Client: The target is the nucleoid-associated protein DBW65_00965 from Alphaproteobacteria, possibly just one domain of it: MKNMLNMLKQAQEMKSNFAKLKQNIENTFFFGESSDGFVKVKVNGKGLLVDLSILYEDNNSMDQVEESVKYAYSDAKKKSDEFCESEMNKATGGMSLPFDMKSFL

The starting binder is an antibody Fv: VH: QVQLQQSGAELMKPGASVKISCKSTGYTFTKLKMEWIKQRPGHGLEWIGEIDPGSGNTNYNEKFKGKATFTADTSSNTAYMQLSSLTFEDSAVYYCARSQKFFGPNLIDYWGQGTSVTVSS VL: DIVMTQSPSSLSASLGGRVTITCKASQDIDRHLGWYQHRPGKGPRLLIHYAIFRAPGIPSRFSGGGSGRDYSFNISNLEPEDIATYYCLQGYSPPTFGGGTKLEIK

Computed backbone of the complex, before any changes:
Amino acid sequence: MKNMLNMLKQAQEMKSNFAKLKQNIENTFFFGESSDGFVKVKVNGKGLLVDLSILYEDNNSMDQVEESVKYAYSDAKKKSDEFCESEMNKATGGMSLPFDMKSFL
Amino acid sequence: QVQLQQSGAELMKPGASVKISCKSTGYTFTKLKMEWIKQRPGHGLEWIGEIDPGSGNTNYNEKFKGKATFTADTSSNTAYMQLSSLTFEDSAVYYCARSQKFFGPNLIDYWGQGTSVTVSS
Amino acid sequence: DIVMTQSPSSLSASLGGRVTITCKASQDIDRHLGWYQHRPGKGPRLLIHYAIFRAPGIPSRFSGGGSGRDYSFNISNLEPEDIATYYCLQGYSPPTFGGGTKLEIK
């Protein structure tokens, strides 16, 4: 009975820690930019595209802009993924869970 | 290359009006907003307001309402600021500057060379 | 209005050296801050935008940082052409400027 009460307490603390983790990940932001500096991208820790800015330039082709957006997003996404992995490792202490924690977030 | 060319220096009497021009080259004039900024010696830089040349919409700093009036001529790619009822406090260098949105708020990216206005009796 | 407190108001440094200029906002401006170079007889030139990004064509010896209310601007490897007055500008309406920093190279 004491072991079961301890397990329930640990599960409740883990639920609270995951809620804090999710909020921290969602509210942390990362920036990416194109190689020419005209495109900037903002993503959150879940990799959601939060904002995009394209500095005005008359002579950019649509193809150049599209490639620059992809480049900038990939740059931001890499930083976001590294942060999310780091935060999940800290939150679990390296503990293996029975399910994919990324899908929870 | 983006260039904002302003009209030349003005020597004015108190009570007069002056109109400063800002001619844009190197970009599509109607696509971006134009800002106006005042620089008095010892008083730093002050934002006067802005105009959207495409729509004609203006936004004035409350401090300059009734003092400054913005217009834009899309056929000549030229923005104008008129200053009315000039006083000695209107003696300053005035700048036009281009702006665009960057993650919401405006980014001022290119400036004119400045127009000196001197008000003396 | 958001008040921008820029310091120092003037500074003197050696050729090849490094300087740091700061701006403090009266409230959180979420990196909506630009740094400008103003040389006599010319219009100001944008160096840094969004606190951290160099404008196109600006050398890497110019850099910016900070967040929230506290921002910094650095010039390394000072060159004679860096003699200018430098301003910060926050981008919310109404936009407001720091008081400026006059840089001299001795």

Where does it sit?

Consultant: On target strand residues Phe31, Glu33, Lys40 to Lys42 and Asp51 to Ile54, and loop residues Leu55, Tyr56 and Asp58. Binder residues carry H: for heavy or L: for light, numbered sequentially along each chain; target residues have no prefix. All structures and outcomes here are computed, not measured.

Client: What does H:leucine 32 to phenylalanine do, together with L:tyrosine 50 to leucine?

Consultant: Predicted binding is greatly reduced. In the parent sequence, meaning the best design so far, H:Leu32 of CDR-H1 rests against Tyr56 and L:Tyr50 of CDR-L2 against Phe31. The mutant cannot be placed reliably. Crowding at the first position or loss of the ring at the second could be responsible.

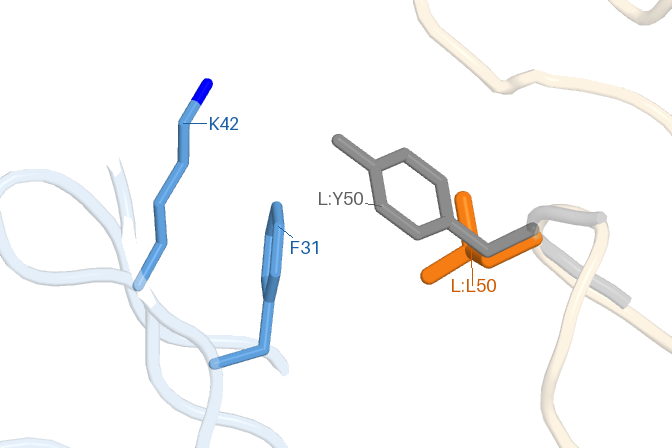
L:tyrosine 50 to leucine near Phe31 and Lys42, overlaid on the parent pose, with the old side chain gray, the new one orange and target residues blue. The close-ups each come from a single predicted structure, whose polar contacts are dashed; the text goes by what most predictions agree on, which may be fewer bonds.

Client: And H:arginine 98 to aspartate, in CDR-H3?

Consultant: It underperforms in silico. The arginine only grazes Tyr56, the aspartate makes no lasting contact, and the binder adopts a different pose. So small a contact explains little; reversing the charge at the base of the loop may disturb its shape.

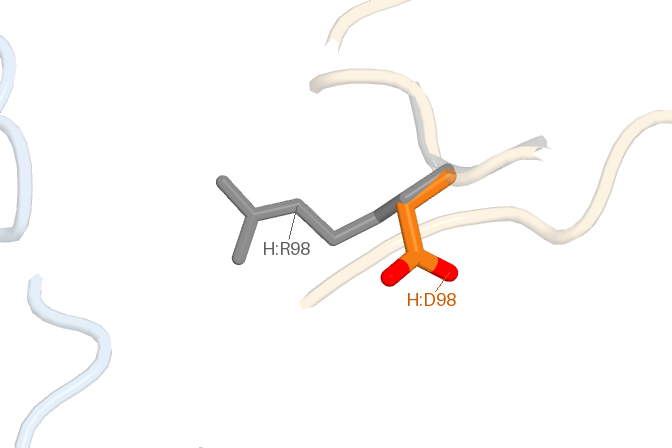
H:arginine 98 to aspartate, with the parent overlaid on the new pose and no target residue close enough to draw.

Client: How about H:phenylalanine 103 to tyrosine with H:leucine 107 to tyrosine, both in CDR-H3?

Consultant: The predicted effect is strongly negative, and no dependable pose emerges. H:Phe103 normally lies across the strands, against Phe31, Lys40 to Lys42 and Asp51 to Ser53, while H:Leu107 just brushes Leu55. Such a snug site may not accommodate a hydroxyl, though the bulkier ring at H:107 could also be at fault.

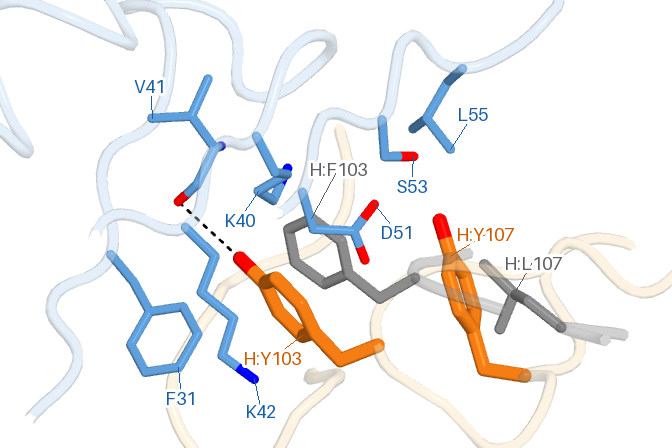
H:phenylalanine 103 to tyrosine and H:leucine 107 to tyrosine, with Phe31, Lys40 to Lys42, Asp51, Ser53 and Leu55.

Client: What happens with H:glutamine 100 to isoleucine, in the same loop?

Consultant: That is expected to reduce affinity. Both side chains lean on Leu55, but isoleucine has no amide to hydrogen-bond with the Tyr56 backbone. H:Lys31 and H:Leu32 also leave Tyr56, and H:Phe102 leaves Leu55. New contacts from H:Val2 to Glu57, and from the H:Gly26 and H:Tyr27 backbones to Asp58, apparently fail to compensate.

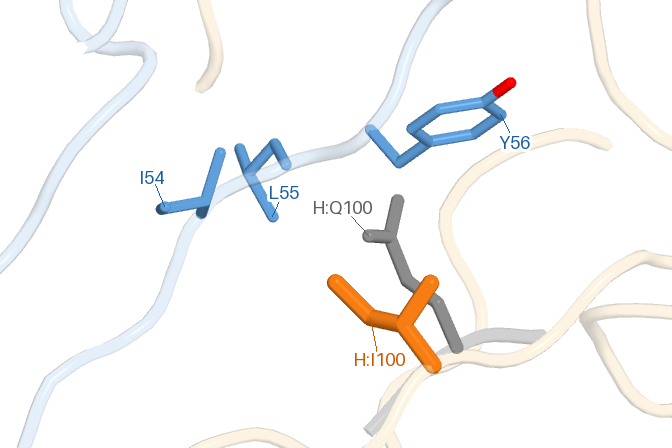
H:glutamine 100 to isoleucine, with Ile54, Leu55 and Tyr56.

Client: What about H:proline 105 to glycine with L:isoleucine 52 to phenylalanine?

Consultant: Predicted binding is improved, and this mutant becomes the parent sequence. In CDR-L2, the isoleucine has no steady hold on the target, whereas the phenylalanine reaches Phe31, ring against ring. H:105 makes no stable contact either way, although glycine could let CDR-H3 relax. The new packing is a plausible cause, but neither edit is seen alone.

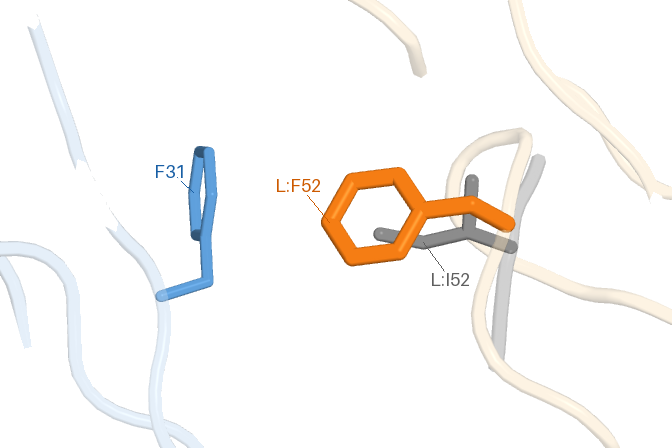
L:isoleucine 52 to phenylalanine, with Phe31.

Client: From there, H:phenylalanine 102 to glycine plus L:phenylalanine 52 to tyrosine?

Consultant: The pair is predicted to diminish binding sharply. H:Phe102 in CDR-H3 covers Lys40, Ser53 and Leu55; glycine, lacking a side chain, scarcely reaches Ser53 and Leu55. L:Tyr52 also loses the Phe31 contact, while L:Pro56 picks up Phe38. Ring packing disappears at both edited positions, so either may contribute.

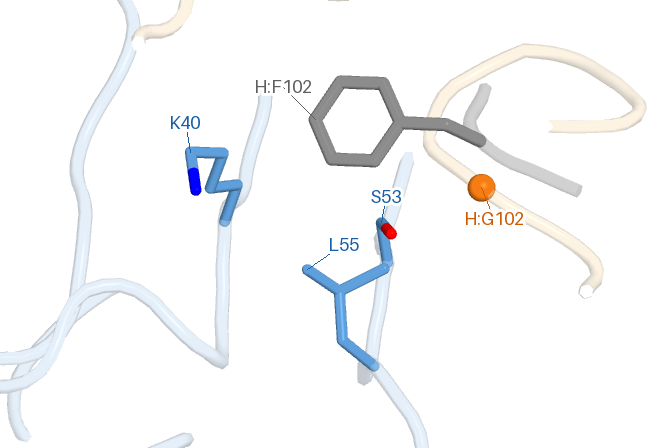
H:phenylalanine 102 to glycine, with Lys40, Ser53 and Leu55.

Client: How does H:tyrosine 27 to leucine fare alongside L:tyrosine 50 to histidine?

Consultant: It underperforms badly in silico. H:Tyr27 in CDR-H1 only skims Tyr56 and Asp58 in this parent sequence, whereas leucine presses against Tyr56 and makes a backbone hydrogen bond to Asp58. L:His50 still meets Phe31. H:Val2 and H:Tyr110 even gain contacts with Glu57, and H:Gly26 with Asp58. These contacts do not explain the loss.

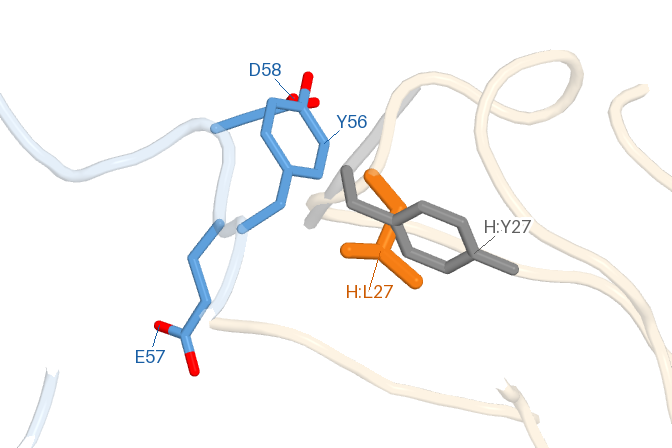
H:tyrosine 27 to leucine near Tyr56, Glu57 and Asp58, with the parent overlaid on the new pose.

Client: And H:asparagine 57 to serine, in CDR-H2?

Consultant: Predicted binding is essentially unchanged. Neither small polar side chain engages the target consistently, so there is presumably little to gain or lose. The parent sequence stays as it is.

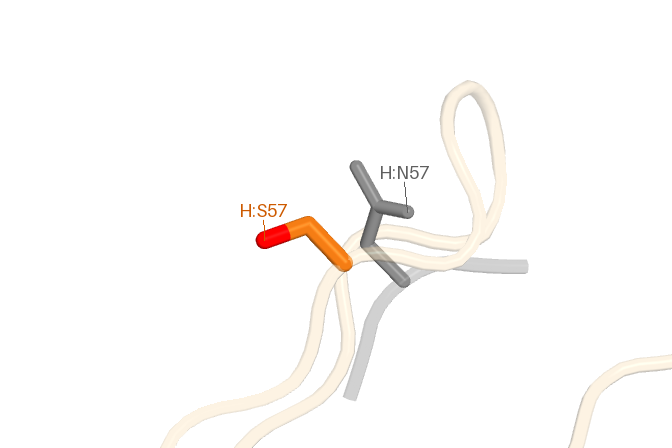
H:asparagine 57 to serine, with no target residue close enough to draw.

Client: What does H:phenylalanine 102 to tyrosine do?

Consultant: Its predicted effect is negative. The tyrosine keeps the packing on Lys40, Ser53 and Leu55, but neighbouring H:Phe103 loses Phe31. The added hydroxyl may nudge the loop enough to unseat that adjacent ring.

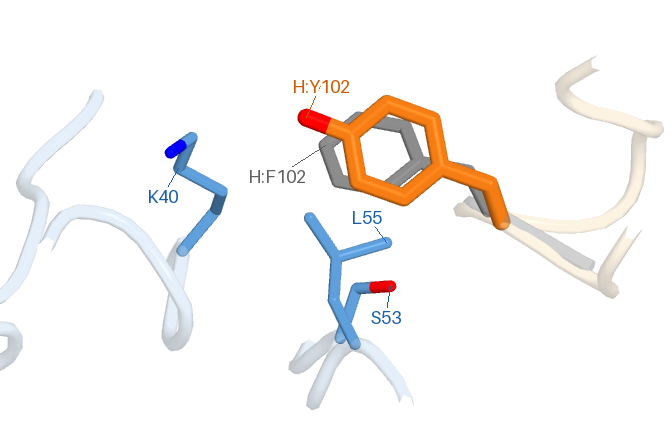
H:phenylalanine 102 to tyrosine, with Lys40, Ser53 and Leu55.

Client: What of L:glycine 91 to leucine, in CDR-L3?

Consultant: The predicted effect is about neutral, so the edit is not kept. There seems to be room for the larger side chain, but like glycine it finds no lasting partner on the target.

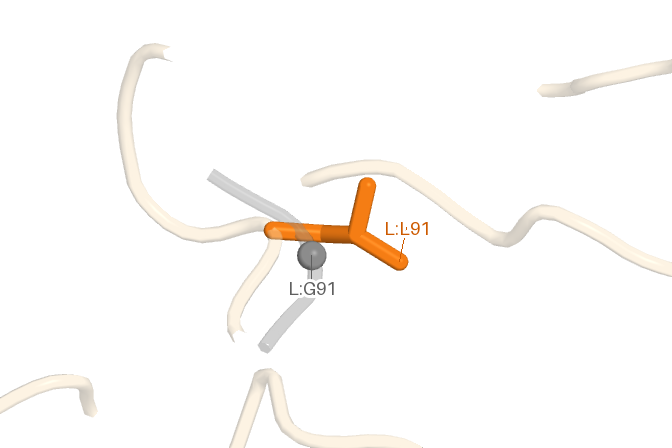
L:glycine 91 to leucine, with no target residue close enough to draw.

Client: How about H:glutamine 100 to histidine?

Consultant: Predicted binding is reduced. Histidine keeps the Leu55 contact but, like isoleucine, misses the hydrogen bond to the Tyr56 backbone. Polarity alone thus seems insufficient; the reach and geometry of glutamine's amide probably matter.

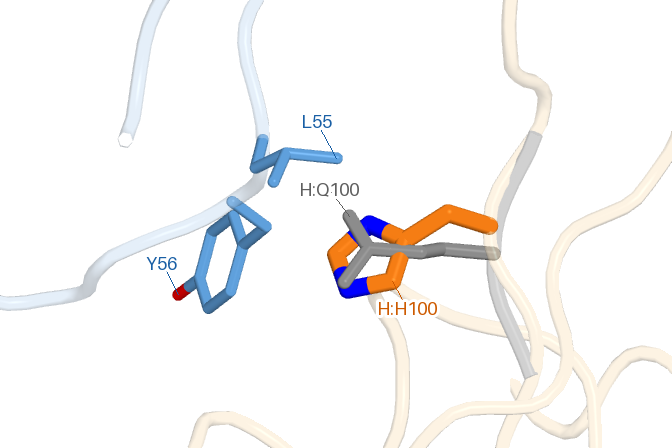
H:glutamine 100 to histidine, with Leu55 and Tyr56.

Client: And L:tyrosine 50 to phenylalanine?

Consultant: It performs about level with the parent sequence in silico. Both rings sit against Phe31, which suggests the hydroxyl adds little here. The tyrosine stays.

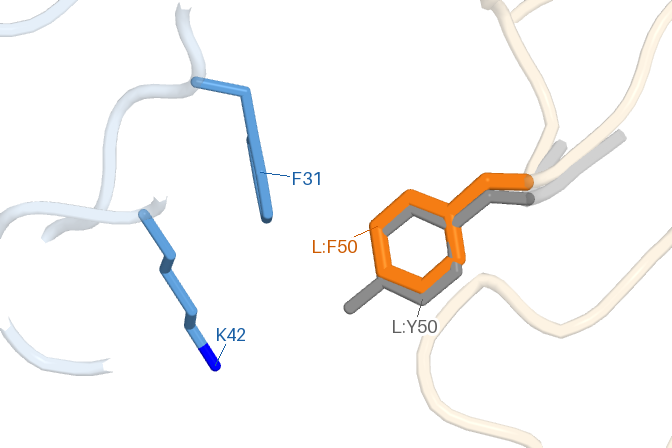
L:tyrosine 50 to phenylalanine, with Phe31 and Lys42.

Client: What happens with H:glycine 104 to serine, in CDR-H3?

Consultant: This is expected to enhance affinity, and it is carried into the parent sequence. Glycine has no steady contact, and serine only brushes Asp51, but L:Asp30 in CDR-L1 gains a salt bridge with Lys42. The benefit may be indirect: serine restricts the backbone more than glycine does and could settle the loop beside H:Phe103.

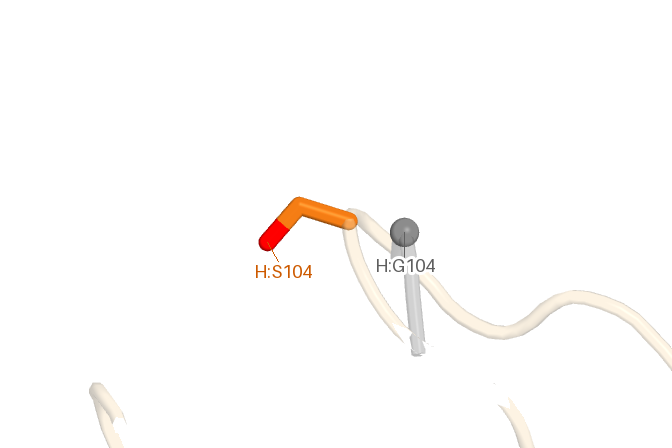
H:glycine 104 to serine, with no target residue close enough to draw.

Client: What about H:phenylalanine 103 to lysine with L:phenylalanine 52 to tryptophan?

Consultant: Predicted binding is severely reduced. H:Phe103's broad packing across the strands disappears, along with the backbone hydrogen bond it makes to Ser53 in this parent sequence. L:Trp52 fails to hold Phe31, and H:Phe102 loses Lys40, although L:His49 and L:Tyr50 now meet Lys40 and H:Gln100 rests on Tyr56. A positive side chain probably suits a site flanked by Lys40 and Lys42 poorly, but the tryptophan may share the blame.

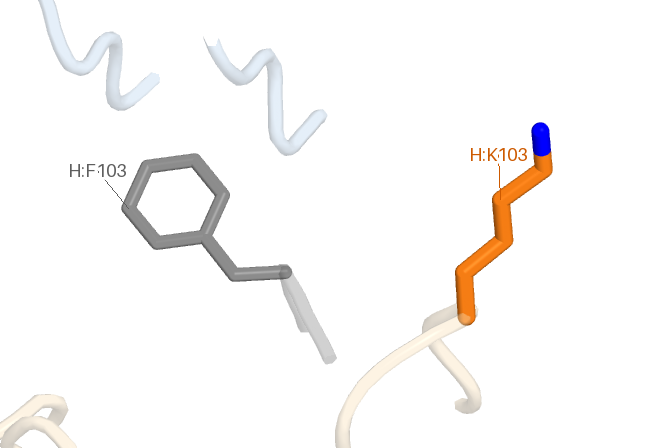
H:phenylalanine 103 to lysine, with the parent overlaid on the new pose and no target residue close enough to draw.

Client: And L:proline 94 to serine, in CDR-L3?

Consultant: Expected affinity is about the same, and the proline is retained. Neither residue makes steady contact, so any flexibility the serine adds seems to matter little to the interface.

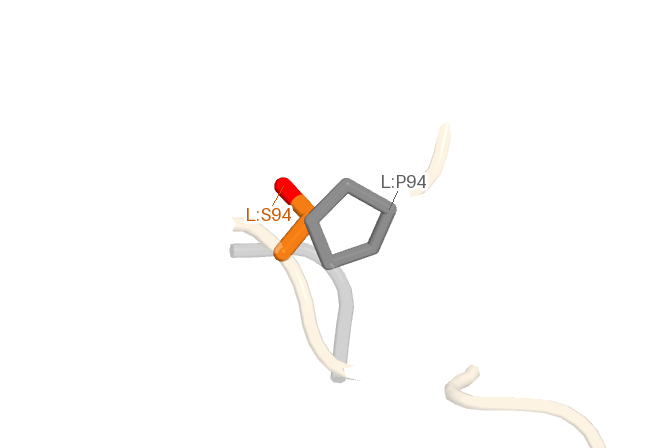
L:proline 94 to serine, with no target residue close enough to draw.

Client: How does L:histidine 49 to aspartate do with L:tyrosine 50 to histidine?

Consultant: The combination is predicted to diminish binding. L:His49, a framework residue, lightly touches Lys40 and Leu55, while the aspartate forms a salt bridge with Lys40. L:His50 stays on Phe31, H:Leu107 gains Leu55, and L:Phe53 gains Phe31 and Gly32. Those gains leave the outcome unexplained. Both mutants carrying L:His50 underperform in silico, hinting that a smaller, more polar ring suits Phe31 less well, but each has a second edit.

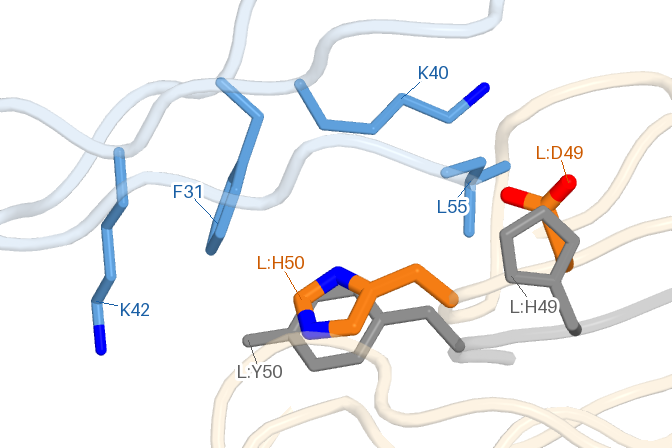
L:histidine 49 to aspartate and L:tyrosine 50 to histidine, with Phe31, Lys40, Lys42 and Leu55.

Client: What does H:glycine 54 to arginine do, in CDR-H2?

Consultant: It leaves predicted binding roughly unchanged and is not adopted. Even the long, charged arginine finds no consistent target contact, which fits a loop lying outside the interface.

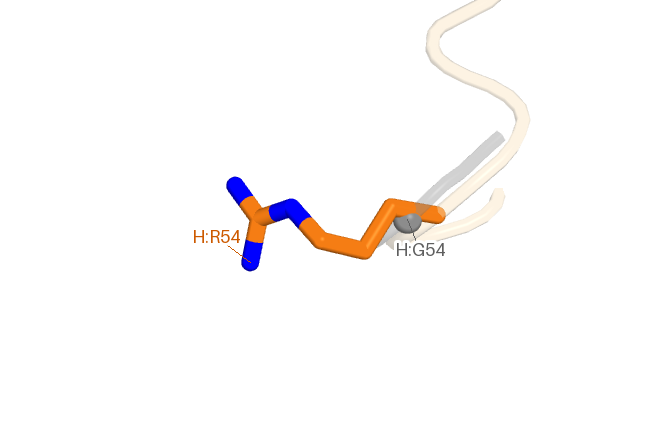
H:glycine 54 to arginine, with no target residue close enough to draw.

Client: Which design comes out best?

Consultant: The one combining H:proline 105 to glycine, L:isoleucine 52 to phenylalanine and H:glycine 104 to serine. It far outperforms the starting binder in silico, and its interface is modelled with confidence: VH: QVQLQQSGAELMKPGASVKISCKSTGYTFTKLKMEWIKQRPGHGLEWIGEIDPGSGNTNYNEKFKGKATFTADTSSNTAYMQLSSLTFEDSAVYYCARSQKFFSGNLIDYWGQGTSVTVSS VL: DIVMTQSPSSLSASLGGRVTITCKASQDIDRHLGWYQHRPGKGPRLLIHYAFFRAPGIPSRFSGGGSGRDYSFNISNLEPEDIATYYCLQGYSPPTFGGGTKLEIK

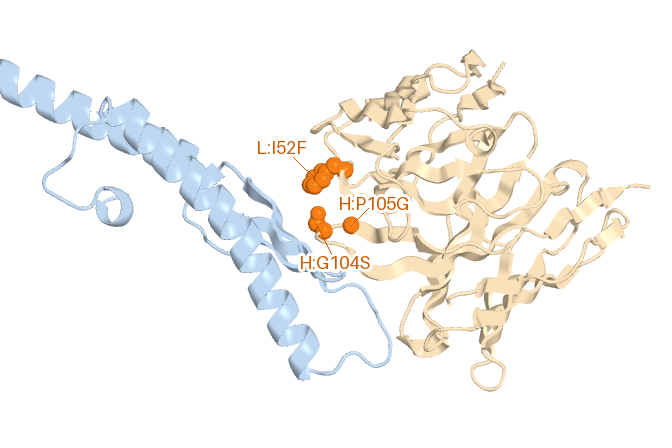
The whole final complex, with the target pale blue, the binder pale orange and side chains that differ from the start as orange spheres.

Client: So what does this target want from a binder?

Consultant: The predictions favor hydrophobic rings across its strands, with well-placed polar groups at the edges. H:Phe103 spans the strands and hydrogen-bonds to Ser53 through its backbone, while H:Phe102 covers Lys40, Ser53 and Leu55. Around Phe31 they favor tyrosine or phenylalanine at L:50 and phenylalanine at L:52, with L:Arg31 packing there too and L:Phe53 lying on Glu33 and Lys40.

At the target's loop, they favor glutamine at H:100, which both rests on Leu55 and bonds to the Tyr56 backbone. H:Lys31 and H:Leu32 lie against Tyr56, and H:Thr28 hydrogen-bonds to Tyr56 and Asp58. Serine at H:104, followed by glycine, appears to support the arrangement, including the salt bridge from L:Asp30 to Lys42.

They argue against aspartate at H:98, isoleucine or histidine at H:100, and tyrosine at H:102. Replacing H:Phe103, L:Phe52 or the L:50 ring with the other side chains tried, or stripping H:102 to glycine, also looks risky, though that evidence comes from paired edits. The edits in CDR-H2 and CDR-L3 make little predicted difference, and extra contacts around Glu57 and Asp58, or a salt bridge to Lys40, are not enough to ensure better predicted binding.